# Side-chain edits to an antibody Fv modelled against a putative acyl carrier protein

Target, a putative acyl carrier protein from Terriglobia: MNTVNQEHILTDVLNLLKDLSRDWEYSGEITPDTLIFADLGFESIDAVILASFVQKHYGRPFPFPQLLAEIGQRDTKDLRISELVGFIHQHLNGAAAAGAHS

Starting Fv: VH: QVQLQQPGAELVMPGASVKLSCKASGYTYTYSFMHWVKQRPGEGLEWIGEIDPGYGIINDNQKFKGKATLTVDKSSSTAYMQLSSLTSEDSAVYYCARTDLTEFFSFGMDYWGQGTSVTVSS VL: DIQMTQSPSSLSASLGGKVTITCKASQDIYYYVAWYQHKPGKGPRLLIHYHSILQPGIPSRFSGSGSGRDYSFSISNLEPVDIATYYCLQGSVYDTFGAGTKLELK

Co-folded model of the target and the binder:
């Protein structure tokens, strides 16, 4: 049963997002279904900073360029918080890069 | 147009502290990491740490814990590194360098200061 | 911490020749490698970022490649201006330089 690990990762991601909200105005609730680019209004720099913070928080590299390539092939070029959590969870457990879909 | 300005040299006494500066210009200071790198005479480059001027998050090399303290002043676009309890092993050139975060996959230290030569005299 | 093992520590090569320098990481680093040139009295110069992408203004005789833990950097058609020390850097988690490779001409 690995639900504690994903819940922990979700908490970490939400805390990292809180740290990134410098001049950023978002009044909505942030949930696992929240879209990083469309709902949070992230630009490329915000995604790069978030990716860097994730890697430093967990102390290991993650294949974020592969994730971005997958996102670029979607009809809606975006990523839900839950998908980011799943990506992190897979690579903390040694799984192949960016297996998330939606 | 990007410039990182560092003082050329510092002569300091053993046991003292020194605060090195790195003044940035020509780019948006808060959309970058500022790094510090040490090079002793005849030796290779050694990463000390980095600081994010926007969020103030510091990531540093465990080897320099207690030796180097990184800070920033956003209003003057100046990064600082304080070296404490100086010994002859701290005599080195210290570079500041930035990583530009405005483009994805552009992660390396693309602009460097000219370095500050710190000499710890007996 | 991620270790970067750079080889060789020194090289001697002829003008017009080709050299290859390698860096091996202690774990997969997913292309987070940069290559630097360093000459005495100057700050280091970024040549290649993200394992293979040349910085603007860097000649195409410089190249980088690799994957996983194993990365290579090459200079072809060596010129006298290429005499320098070269470093790899992994930049994914707590940046780590390789030990450096001093390039000399025969």
């Amino acid at each position: 049963m690995n639900t504690v690990n994903q819940e922990h990762i979700l908490t970490d991601v939400l805390n990292l997002l809180k740290d990134l909200s410098r001049d950023w105005e978002y009044s909505g609730e942030i949930t696992p279904d929240t879209l990083i680019f469309a709902d949070l209004g992230f630009e490329s720099i915000d995604a790069v900073i978030l990716a860097s913070f994730v890697q430093k928080h967990y102390g290991r590299p993650f294949p974020f360029p592969q994730l971005l390539a997958e996102i670029g092939q979607r009809d809606t070029k975006d990523l839900r918080i839950s998908e980011l959590v799943g990506f992190i969870h897979q690579h903390l457990n040694g799984a192949a890069a960016a297996g998330a879909h939606s | 147009q990007v410039q990182l300005q560092q003082p050329g040299a510092e002569l300091v006494m053993p046991g003292a502290s020194v605060k090195l500066s790195c003044k940035a210009s020509g780019y948006t200071y808060t959309y970058s990491f500022m790094h510090w790198v040490k090079q002793r005479p005849g030796e290779g480059l050694e990463w000390i740490g980095e600081i994010d001027p926007g969020y103030g998050i510091i990531n540093d090399n465990q080897k320099f814990k207690g030796k180097a303290t990184l800070t920033v002043d956003k209003s003057s676009s100046t990064a600082y590194m304080q070296l404490s309890s100086l010994t002859s092993e701290d005599s080195a050139v210290y570079y500041c360098a930035r990583t530009d975060l405005t483009e994805f996959f552009s992660f390396g230290m693309d602009y460097w200061g000219q370095g500050t030569s710190v000499t710890v005299s007996s | 911490d991620i270790q970067m093992t750079q080889s060789p520590s020194s090289l001697s090569a002829s003008l017009g020749g080709k050299v290859t320098i390698t860096c091996k990481a202690s774990q997969d680093i997913y292309y987070y490698v940069a290559w630097y040139q360093h000459k005495p009295g100057k700050g280091p110069r970024l040549l290649i970022h993200y394992h293979s992408i040349l910085q603007p203004g860097i000649p195409s005789r410089f190249s980088g490649s690799g994957s996983g833990r194993d990365y290579s950097f090459s200079i072809s058609n060596l010129e006298p201006v290429d005499i320098a020390t070269y470093y790899c850097l992994q930049g994914s988690v707590y940046d780590t330089f390789g030990a450096g490779t001093k390039l000399e001409l025969k």

The site is largely helical. The heavy chain (HC) covers target Leu20, Ile45, Ile49, Phe53 and Lys56, while the light chain (LC) meets Gln55 and the proline-rich stretch from Pro61 to Pro65. Binder residues carry HC or LC, and unprefixed residues belong to the target. Numbering is sequential along each chain and follows no antibody scheme.

All structures and effects are computational predictions and may not reflect real binding. Each candidate is compared with the template, the best design up to that point.

## LC Ile29→Arg and LC Tyr30→Phe

LC Ile29 grazes Pro61, and LC Tyr30 lies against Pro61, Phe62 and Pro63. Predicted affinity falls sharply.

The candidate has no reliable pose. LC position 29 commonly anchors its loop by pointing inward, where a charge would be costly, but the lost hydroxyl next door may also matter.

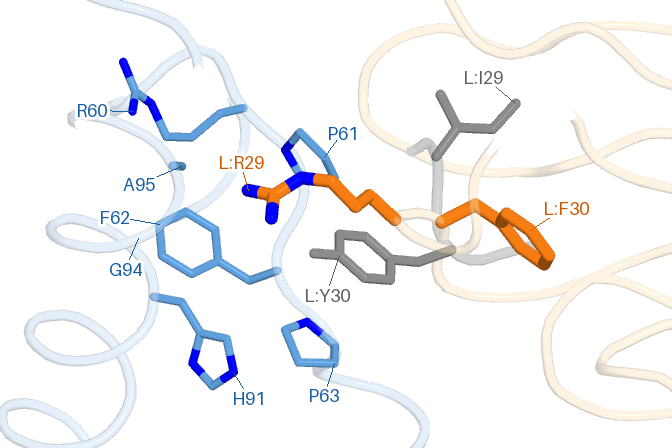
LC Tyr30→Phe and LC Ile29→Arg near target Pro61, Phe62 and Pro63, with old side chains in gray, new ones in orange and target residues in blue. These views use one predicted model apiece and draw its polar contacts as dashes; the description keeps to bonds found in a majority of the models.

## HC Phe105→Ala and LC Tyr30→Met

HC Phe105 rests on Pro65, and LC Tyr30 covers Pro61 through Pro63. Once these edits are introduced, the Fv is predicted to bind about as tightly as before, and the template stays.

HC Ala105 only brushes Pro65, and LC Ile2 loses Pro61. LC Met30 keeps the tyrosine's partners, suggesting that a flexible nonpolar chain can stand in for the ring.

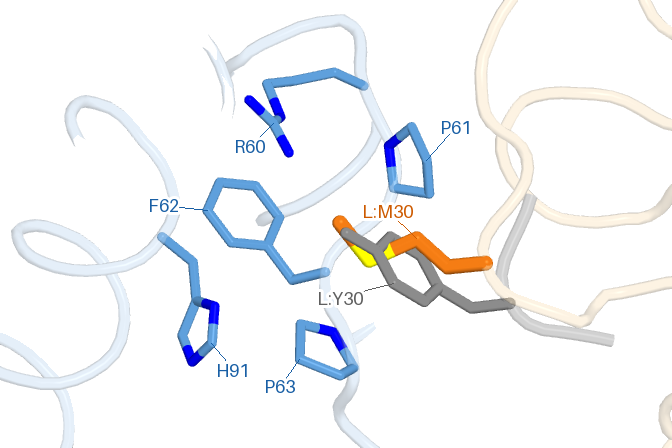
LC Tyr30→Met beside target Pro61, Phe62 and Pro63.

## HC Tyr31→Trp, LC Asp28→Phe and LC Tyr32→Lys

HC Tyr31 contacts Ile45, LC Asp28 skims Pro61, and LC Tyr32 hydrogen-bonds to Gln55 while touching Pro65. The computed effect on binding is strongly unfavorable.

No dependable complex emerges. Lysine may be unable to reproduce the tyrosine's combination of flat surface and well-placed hydroxyl, though the edits cannot be separated.

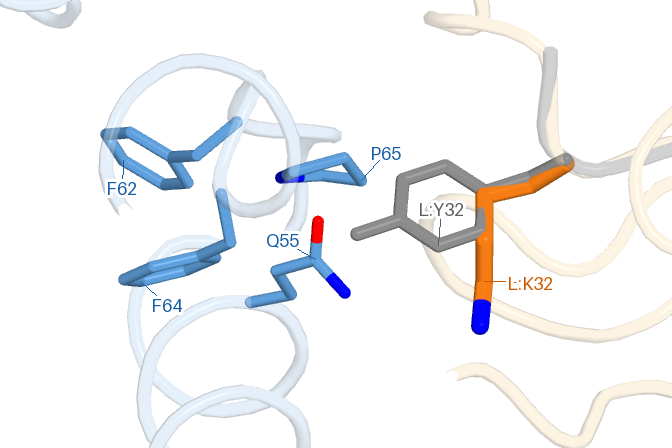
LC Tyr32→Lys, overlaid on the template's pose, near target Gln55, Phe62 and Pro65.

## HC Tyr31→Trp and HC Thr102→Val

HC Tyr31 sits on Ile45, whereas HC Thr102 has no stable target contact. The net prediction is poorer binding.

The pose is again uncertain. Tryptophan at HC position 31 recurs in a weaker candidate and may be too bulky there, but it is never tested alone.

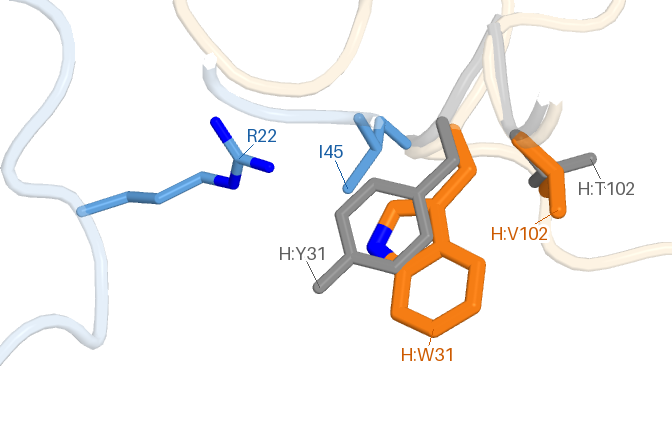
HC Tyr31→Trp and HC Thr102→Val, overlaid on the template's pose, with target Arg22 and Ile45.

## HC Ile57→Arg, HC Glu103→Asp and HC Phe104→Asp

HC Ile57 contacts Phe53, HC Phe104 contacts Leu68, and HC Glu103 has no steady partner. Predicted affinity rises, and this candidate becomes the template.

HC Arg57 still lies against Phe53, as its long chain and flat guanidinium allow. HC Asp103 grazes Val48, and HC Asp104 grazes Val48 and Leu68. These light contacts do not explain the gain, although the ring at HC position 104 appears dispensable.

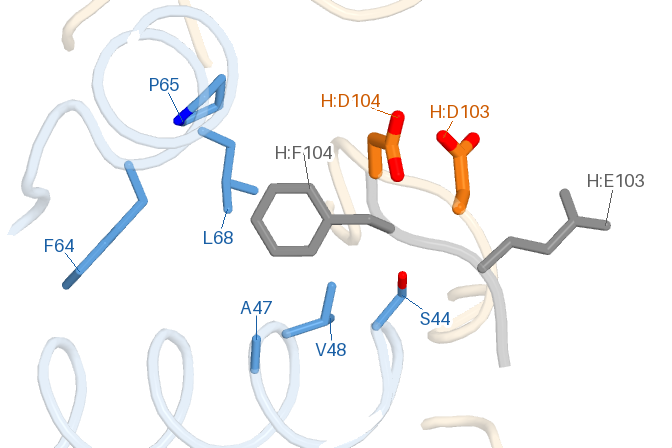
HC Phe104→Asp and HC Glu103→Asp near target Ser44, Val48 and Leu68.

## HC Tyr55→Val, LC Asp28→Ile and LC Val93→Leu

In the new template, HC Tyr55 spans Leu20, Arg22, Ile49 and Phe53. LC Asp28 skims Pro61, and LC Val93 fits against Gln55, Lys56, Gly59 and Arg60. With these edits, the Fv is expected to be a much weaker binder.

Its placement is unresolved. Valine is probably too short to cover the tyrosine's patch, and leucine may crowd the turn around Gly59.

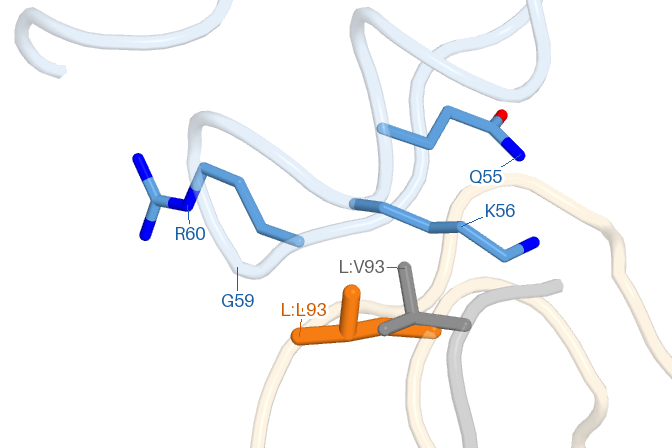
LC Val93→Leu beside target Gln55, Lys56, Gly59 and Arg60.

## LC Ile29→Phe

LC Ile29 makes only glancing contact with Pro61. The prediction for this single edit is strongly unfavorable.

The model finds no trustworthy pose. Because the isoleucine offers the target so little, its role is probably structural. A larger residue, whether phenylalanine or the earlier arginine, could displace the loop that presents LC Tyr30 and LC Tyr32.

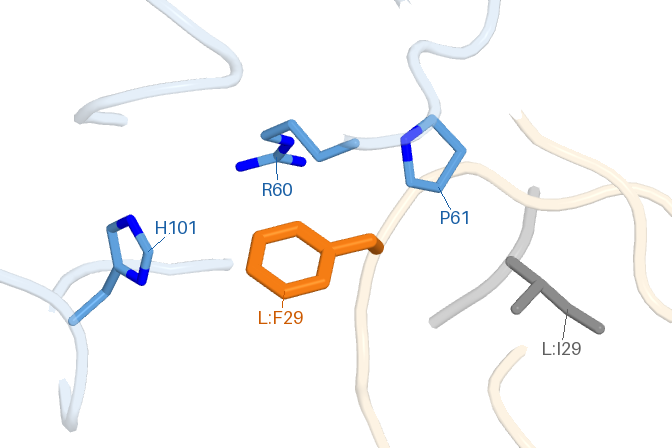
LC Ile29→Phe, overlaid on the template's pose, near target Arg60 and Pro61.

## HC Tyr55→Phe, HC Arg57→Leu and LC Asp28→Lys

HC Tyr55 covers the patch around Leu20 and Ile49 and shares Phe53 with HC Arg57, while LC Asp28 brushes Pro61. Overall, predicted binding is far poorer.

No convincing pose is available to interpret. The candidate removes a hydroxyl, removes a positive charge and reverses a negative one, and their separate costs are unknown.

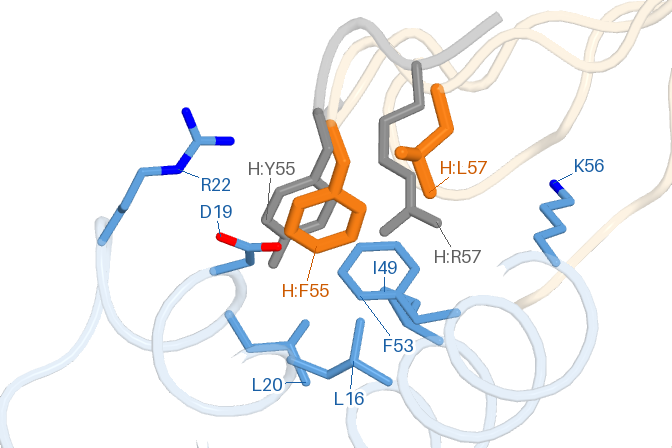
HC Tyr55→Phe and HC Arg57→Leu, overlaid on the template's pose, near target Asp19, Leu20, Ile49 and Phe53.

## HC Tyr55→Ser, HC Asp104→Tyr and LC Tyr31→Pro

HC Tyr55 contacts Leu20, Arg22, Ile49 and Phe53. HC Asp104 lightly touches Val48 and Leu68, as LC Tyr31 does Gln66. Computed affinity drops steeply.

HC Ser55 only skims Asp19 and Phe53, HC Tyr104 rests on Ser44, and LC Pro31 has no steady partner. Uncovering the hydrophobic patch is a plausible cause, and proline may also strain its loop.

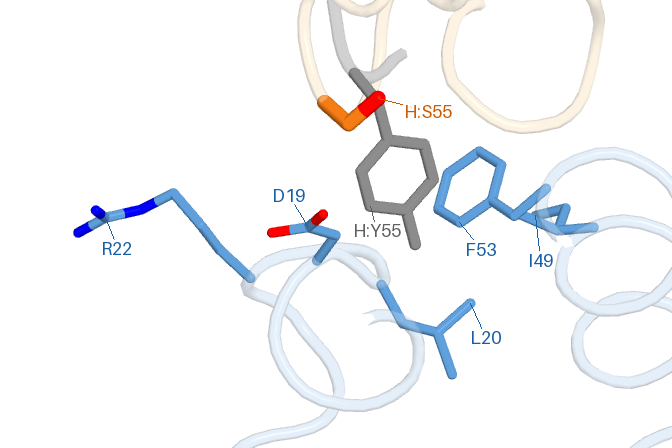
HC Tyr55→Ser facing target Asp19, Leu20, Ile49 and Phe53.

## HC Tyr55→Trp, HC Leu101→Met and LC Tyr32→Trp

HC Tyr55 occupies the Leu20 patch, and HC Leu101 contacts Ile45 and Ile49. LC Tyr32 touches Pro61 and Pro65 and hydrogen-bonds to Gln55 and the Phe62 backbone. Once edited, the Fv is modelled as a much weaker binder.

The binding geometry is uncertain. Either tryptophan may be too large, and the one at LC position 32 is unlikely to preserve the tyrosine's hydrogen bonds.

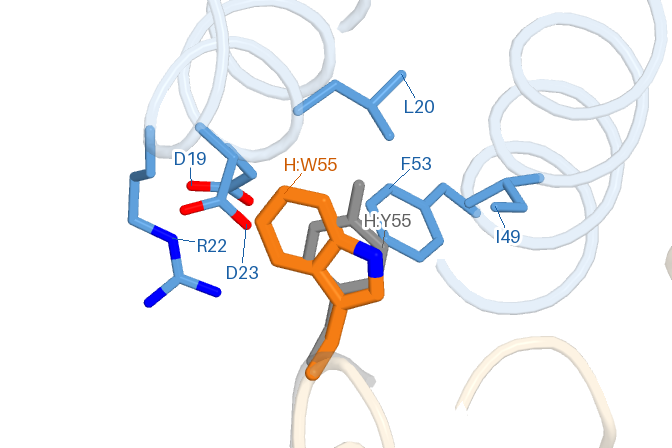
HC Tyr55→Trp, overlaid on the template's pose, near target Leu20, Arg22, Ile49 and Phe53.

## HC Tyr31→Arg, HC Glu50→Arg and LC Tyr30→Lys

HC Tyr31 contacts Ile45, HC Glu50 forms a salt bridge with Lys56, and LC Tyr30 lies along Pro61 through Pro63. The modelled effect on binding is highly unfavorable.

No reliable pose results. HC Arg50 would be expected to repel Lys56, and the other edits bring charges to nonpolar surfaces, so each could contribute.

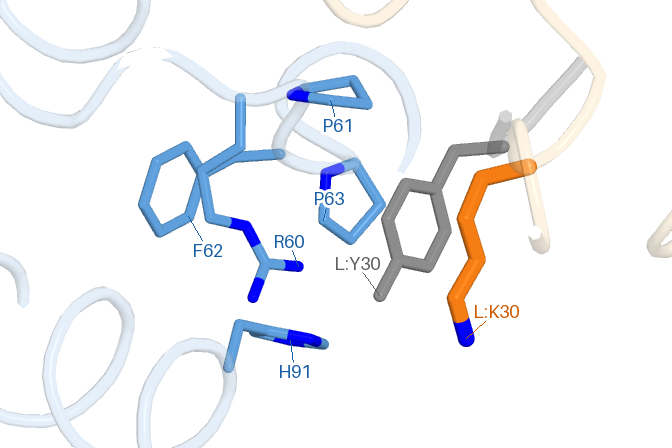
LC Tyr30→Lys, overlaid on the template's pose, beside target Arg60, Pro61, Phe62 and Pro63.

## HC Arg57→Ile

HC Arg57 lies against Phe53, and this edit restores the starting residue. The result is poorer predicted binding.

HC Ile57 also reaches Phe53, so the contact alone does not explain the difference. The reversion does show that arginine is favored in this template, perhaps through a cation–π interaction or attraction to nearby Asp19.

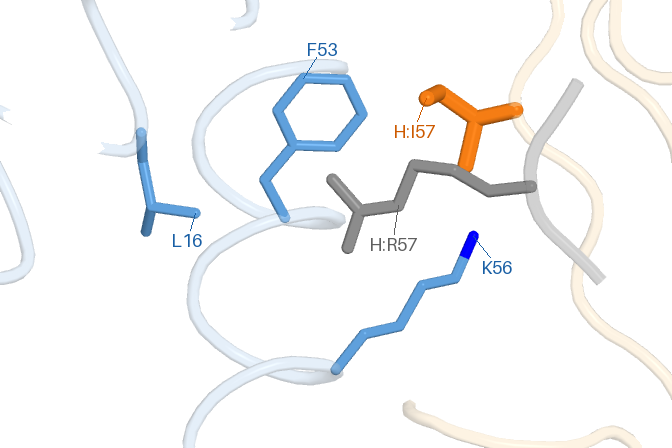
HC Arg57→Ile near target Leu16, Phe53 and Lys56.

## HC Glu50→Asn and LC Tyr50→Phe

HC Glu50 pairs with Lys56, and LC Tyr50 rests on Pro65. Predicted affinity is down by a large margin.

The complex cannot be placed with confidence. Like the earlier arginine, asparagine cannot form the salt bridge, which is the likelier cost, though the missing LC hydroxyl cannot be excluded.

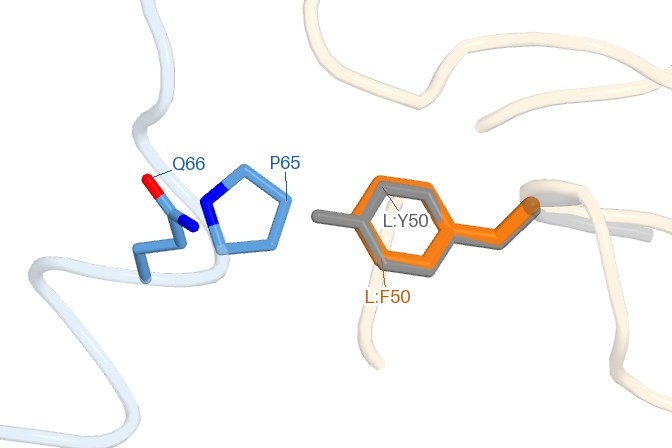
LC Tyr50→Phe, overlaid on the template's pose, near target Pro65 and Gln66.

## HC Phe107→Asn and HC Asp110→Glu

Both residues lie in the third HC binding loop, without steady target contact. With this pair introduced, the Fv is predicted to bind more tightly, and it becomes the template.

Neither new residue engages the target. Elsewhere, HC Tyr31 gains Ile49, HC Asp103 gains Ser44 and HC Phe105 gains Val48, while HC Phe33 loses Ser52. The benefit is probably indirect, through a shift in how the loop sits.

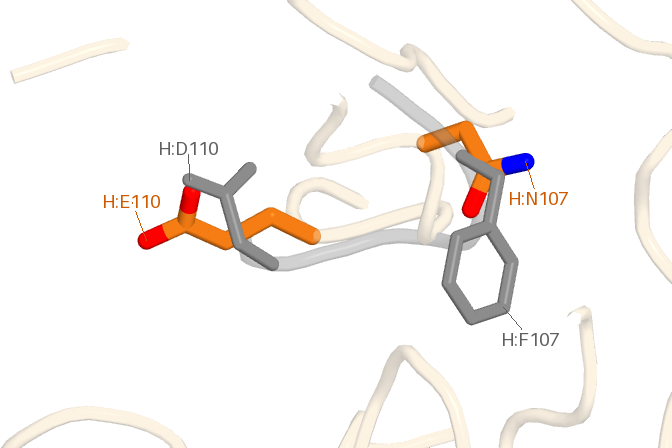
HC Phe107→Asn and HC Asp110→Glu, with no target residue close enough to be drawn.

## LC Val93→Ala

LC Val93 sits against Gln55, Lys56, Gly59 and Arg60. The computed effect on binding is favorable, and the edit is carried forward.

LC Ala93 gives up Lys56 but keeps the other partners. A smaller side chain may let the loop settle closer to the end of the target helix, consistent with the poor showing of the candidate carrying leucine here.

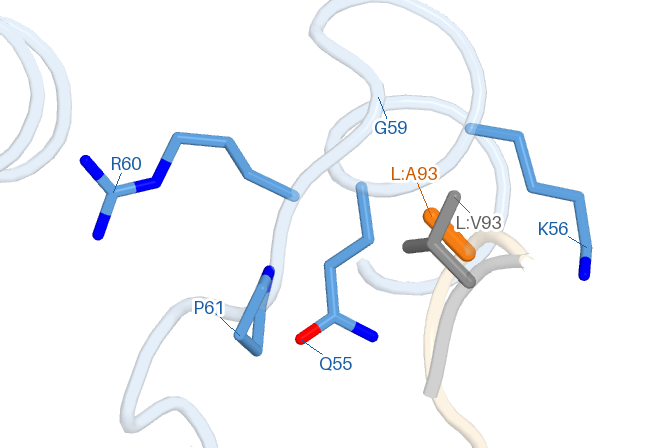
LC Val93→Ala beside target Gln55, Lys56, Gly59 and Arg60.

## HC Tyr55→Phe and HC Ser106→Thr

HC Tyr55 now contacts Leu20, Ile49 and Phe53, and HC Ser106 has no stable partner. On balance, predicted binding is essentially unaffected, and the template stays.

HC Phe55 keeps Leu20 and Phe53 but loses Ile49, while HC Thr106 remains unengaged. The ring seems to matter more than the hydroxyl, so the earlier candidate with HC Phe55 probably suffered from its other edits.

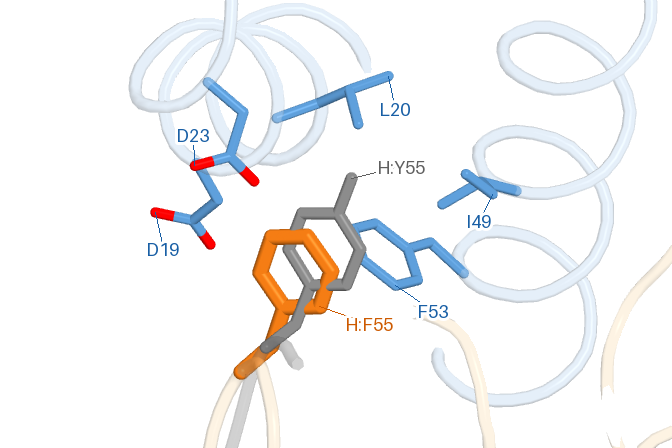
HC Tyr55→Phe near target Leu20, Ile49 and Phe53.

## HC Phe33→Tyr, HC Asp52→Phe and HC Gly54→Glu

HC Phe33 contacts Lys56, whereas HC Asp52 and HC Gly54 make no steady target contact. Predicted affinity goes up, and the candidate becomes the template.

HC Tyr33 retains Lys56 and hydrogen-bonds to Ser52, and HC Phe52 packs against Phe53. HC Glu54 makes a backbone hydrogen bond with Arg22, although its charge lies close to Asp23. Elsewhere, LC Ala93 gains a backbone hydrogen bond with Lys56, and HC Asp103 loses Ser44. The added bonds and packing plausibly outweigh the repulsion, but no edit can be credited individually.

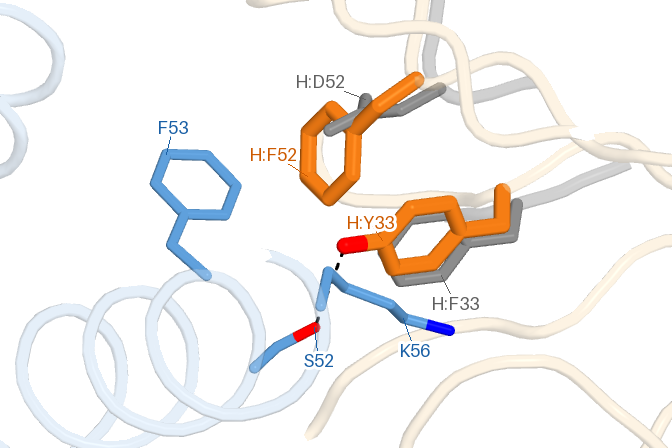
HC Phe33→Tyr and HC Asp52→Phe against target Ser52, Phe53 and Lys56.

## The resulting design

This last template is the best overall: VH: QVQLQQPGAELVMPGASVKLSCKASGYTYTYSYMHWVKQRPGEGLEWIGEIFPEYGRINDNQKFKGKATLTVDKSSSTAYMQLSSLTSEDSAVYYCARTDLTDDFSNGMEYWGQGTSVTVSS VL: DIQMTQSPSSLSASLGGKVTITCKASQDIYYYVAWYQHKPGKGPRLLIHYHSILQPGIPSRFSGSGSGRDYSFSISNLEPVDIATYYCLQGSAYDTFGAGTKLELK

It carries HC Tyr33, Phe52, Glu54, Arg57, Asp103, Asp104, Asn107 and Glu110, together with LC Ala93. Its predicted binding is far better than that of the starting Fv, and its interface is modelled with confidence.

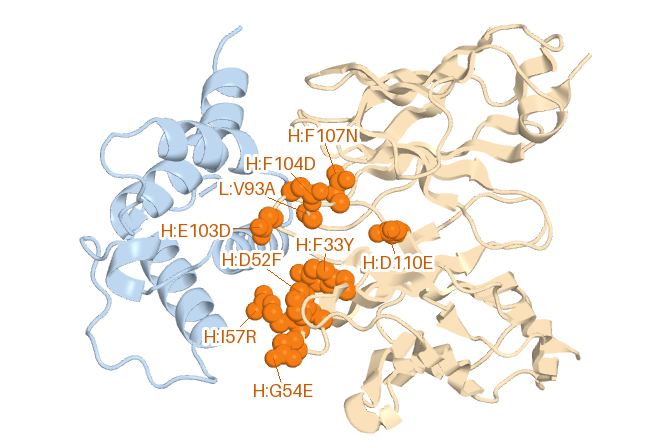
The final complex, with the target in pale blue, the binder in pale orange and side chains that differ from the start as orange spheres.

## What the target asks of a binder

The predictions favor broad nonpolar cover of the helices. Tyrosine or phenylalanine suits HC position 55, over Leu20 and Phe53, with HC Phe52 alongside, while HC Tyr31 and HC Leu101 cover Ile45 and Ile49 between them. HC Phe105 finally spans Val48, Ala51, Phe64, Pro65 and Leu68, although an early candidate tolerates alanine there. The proline-rich stretch takes tyrosine or methionine at LC position 30, with LC Tyr50 on Pro65.

The favored polar groups have specific partners. HC Glu50 pairs with Lys56, and HC Arg57 lies on Phe53 and, in the final model, forms a salt bridge with Asp19. HC Tyr33 bonds to Ser52, and LC Tyr32 to Gln55 and the Phe62 backbone. LC position 93 does best with a small residue.

The predictions argue most directly against enlarging LC Ile29 or returning HC Arg57 to isoleucine. From combined edits, they also caution against removing the acid opposite Lys56, shrinking HC Tyr55, and replacing interface tyrosines with tryptophan or charged residues.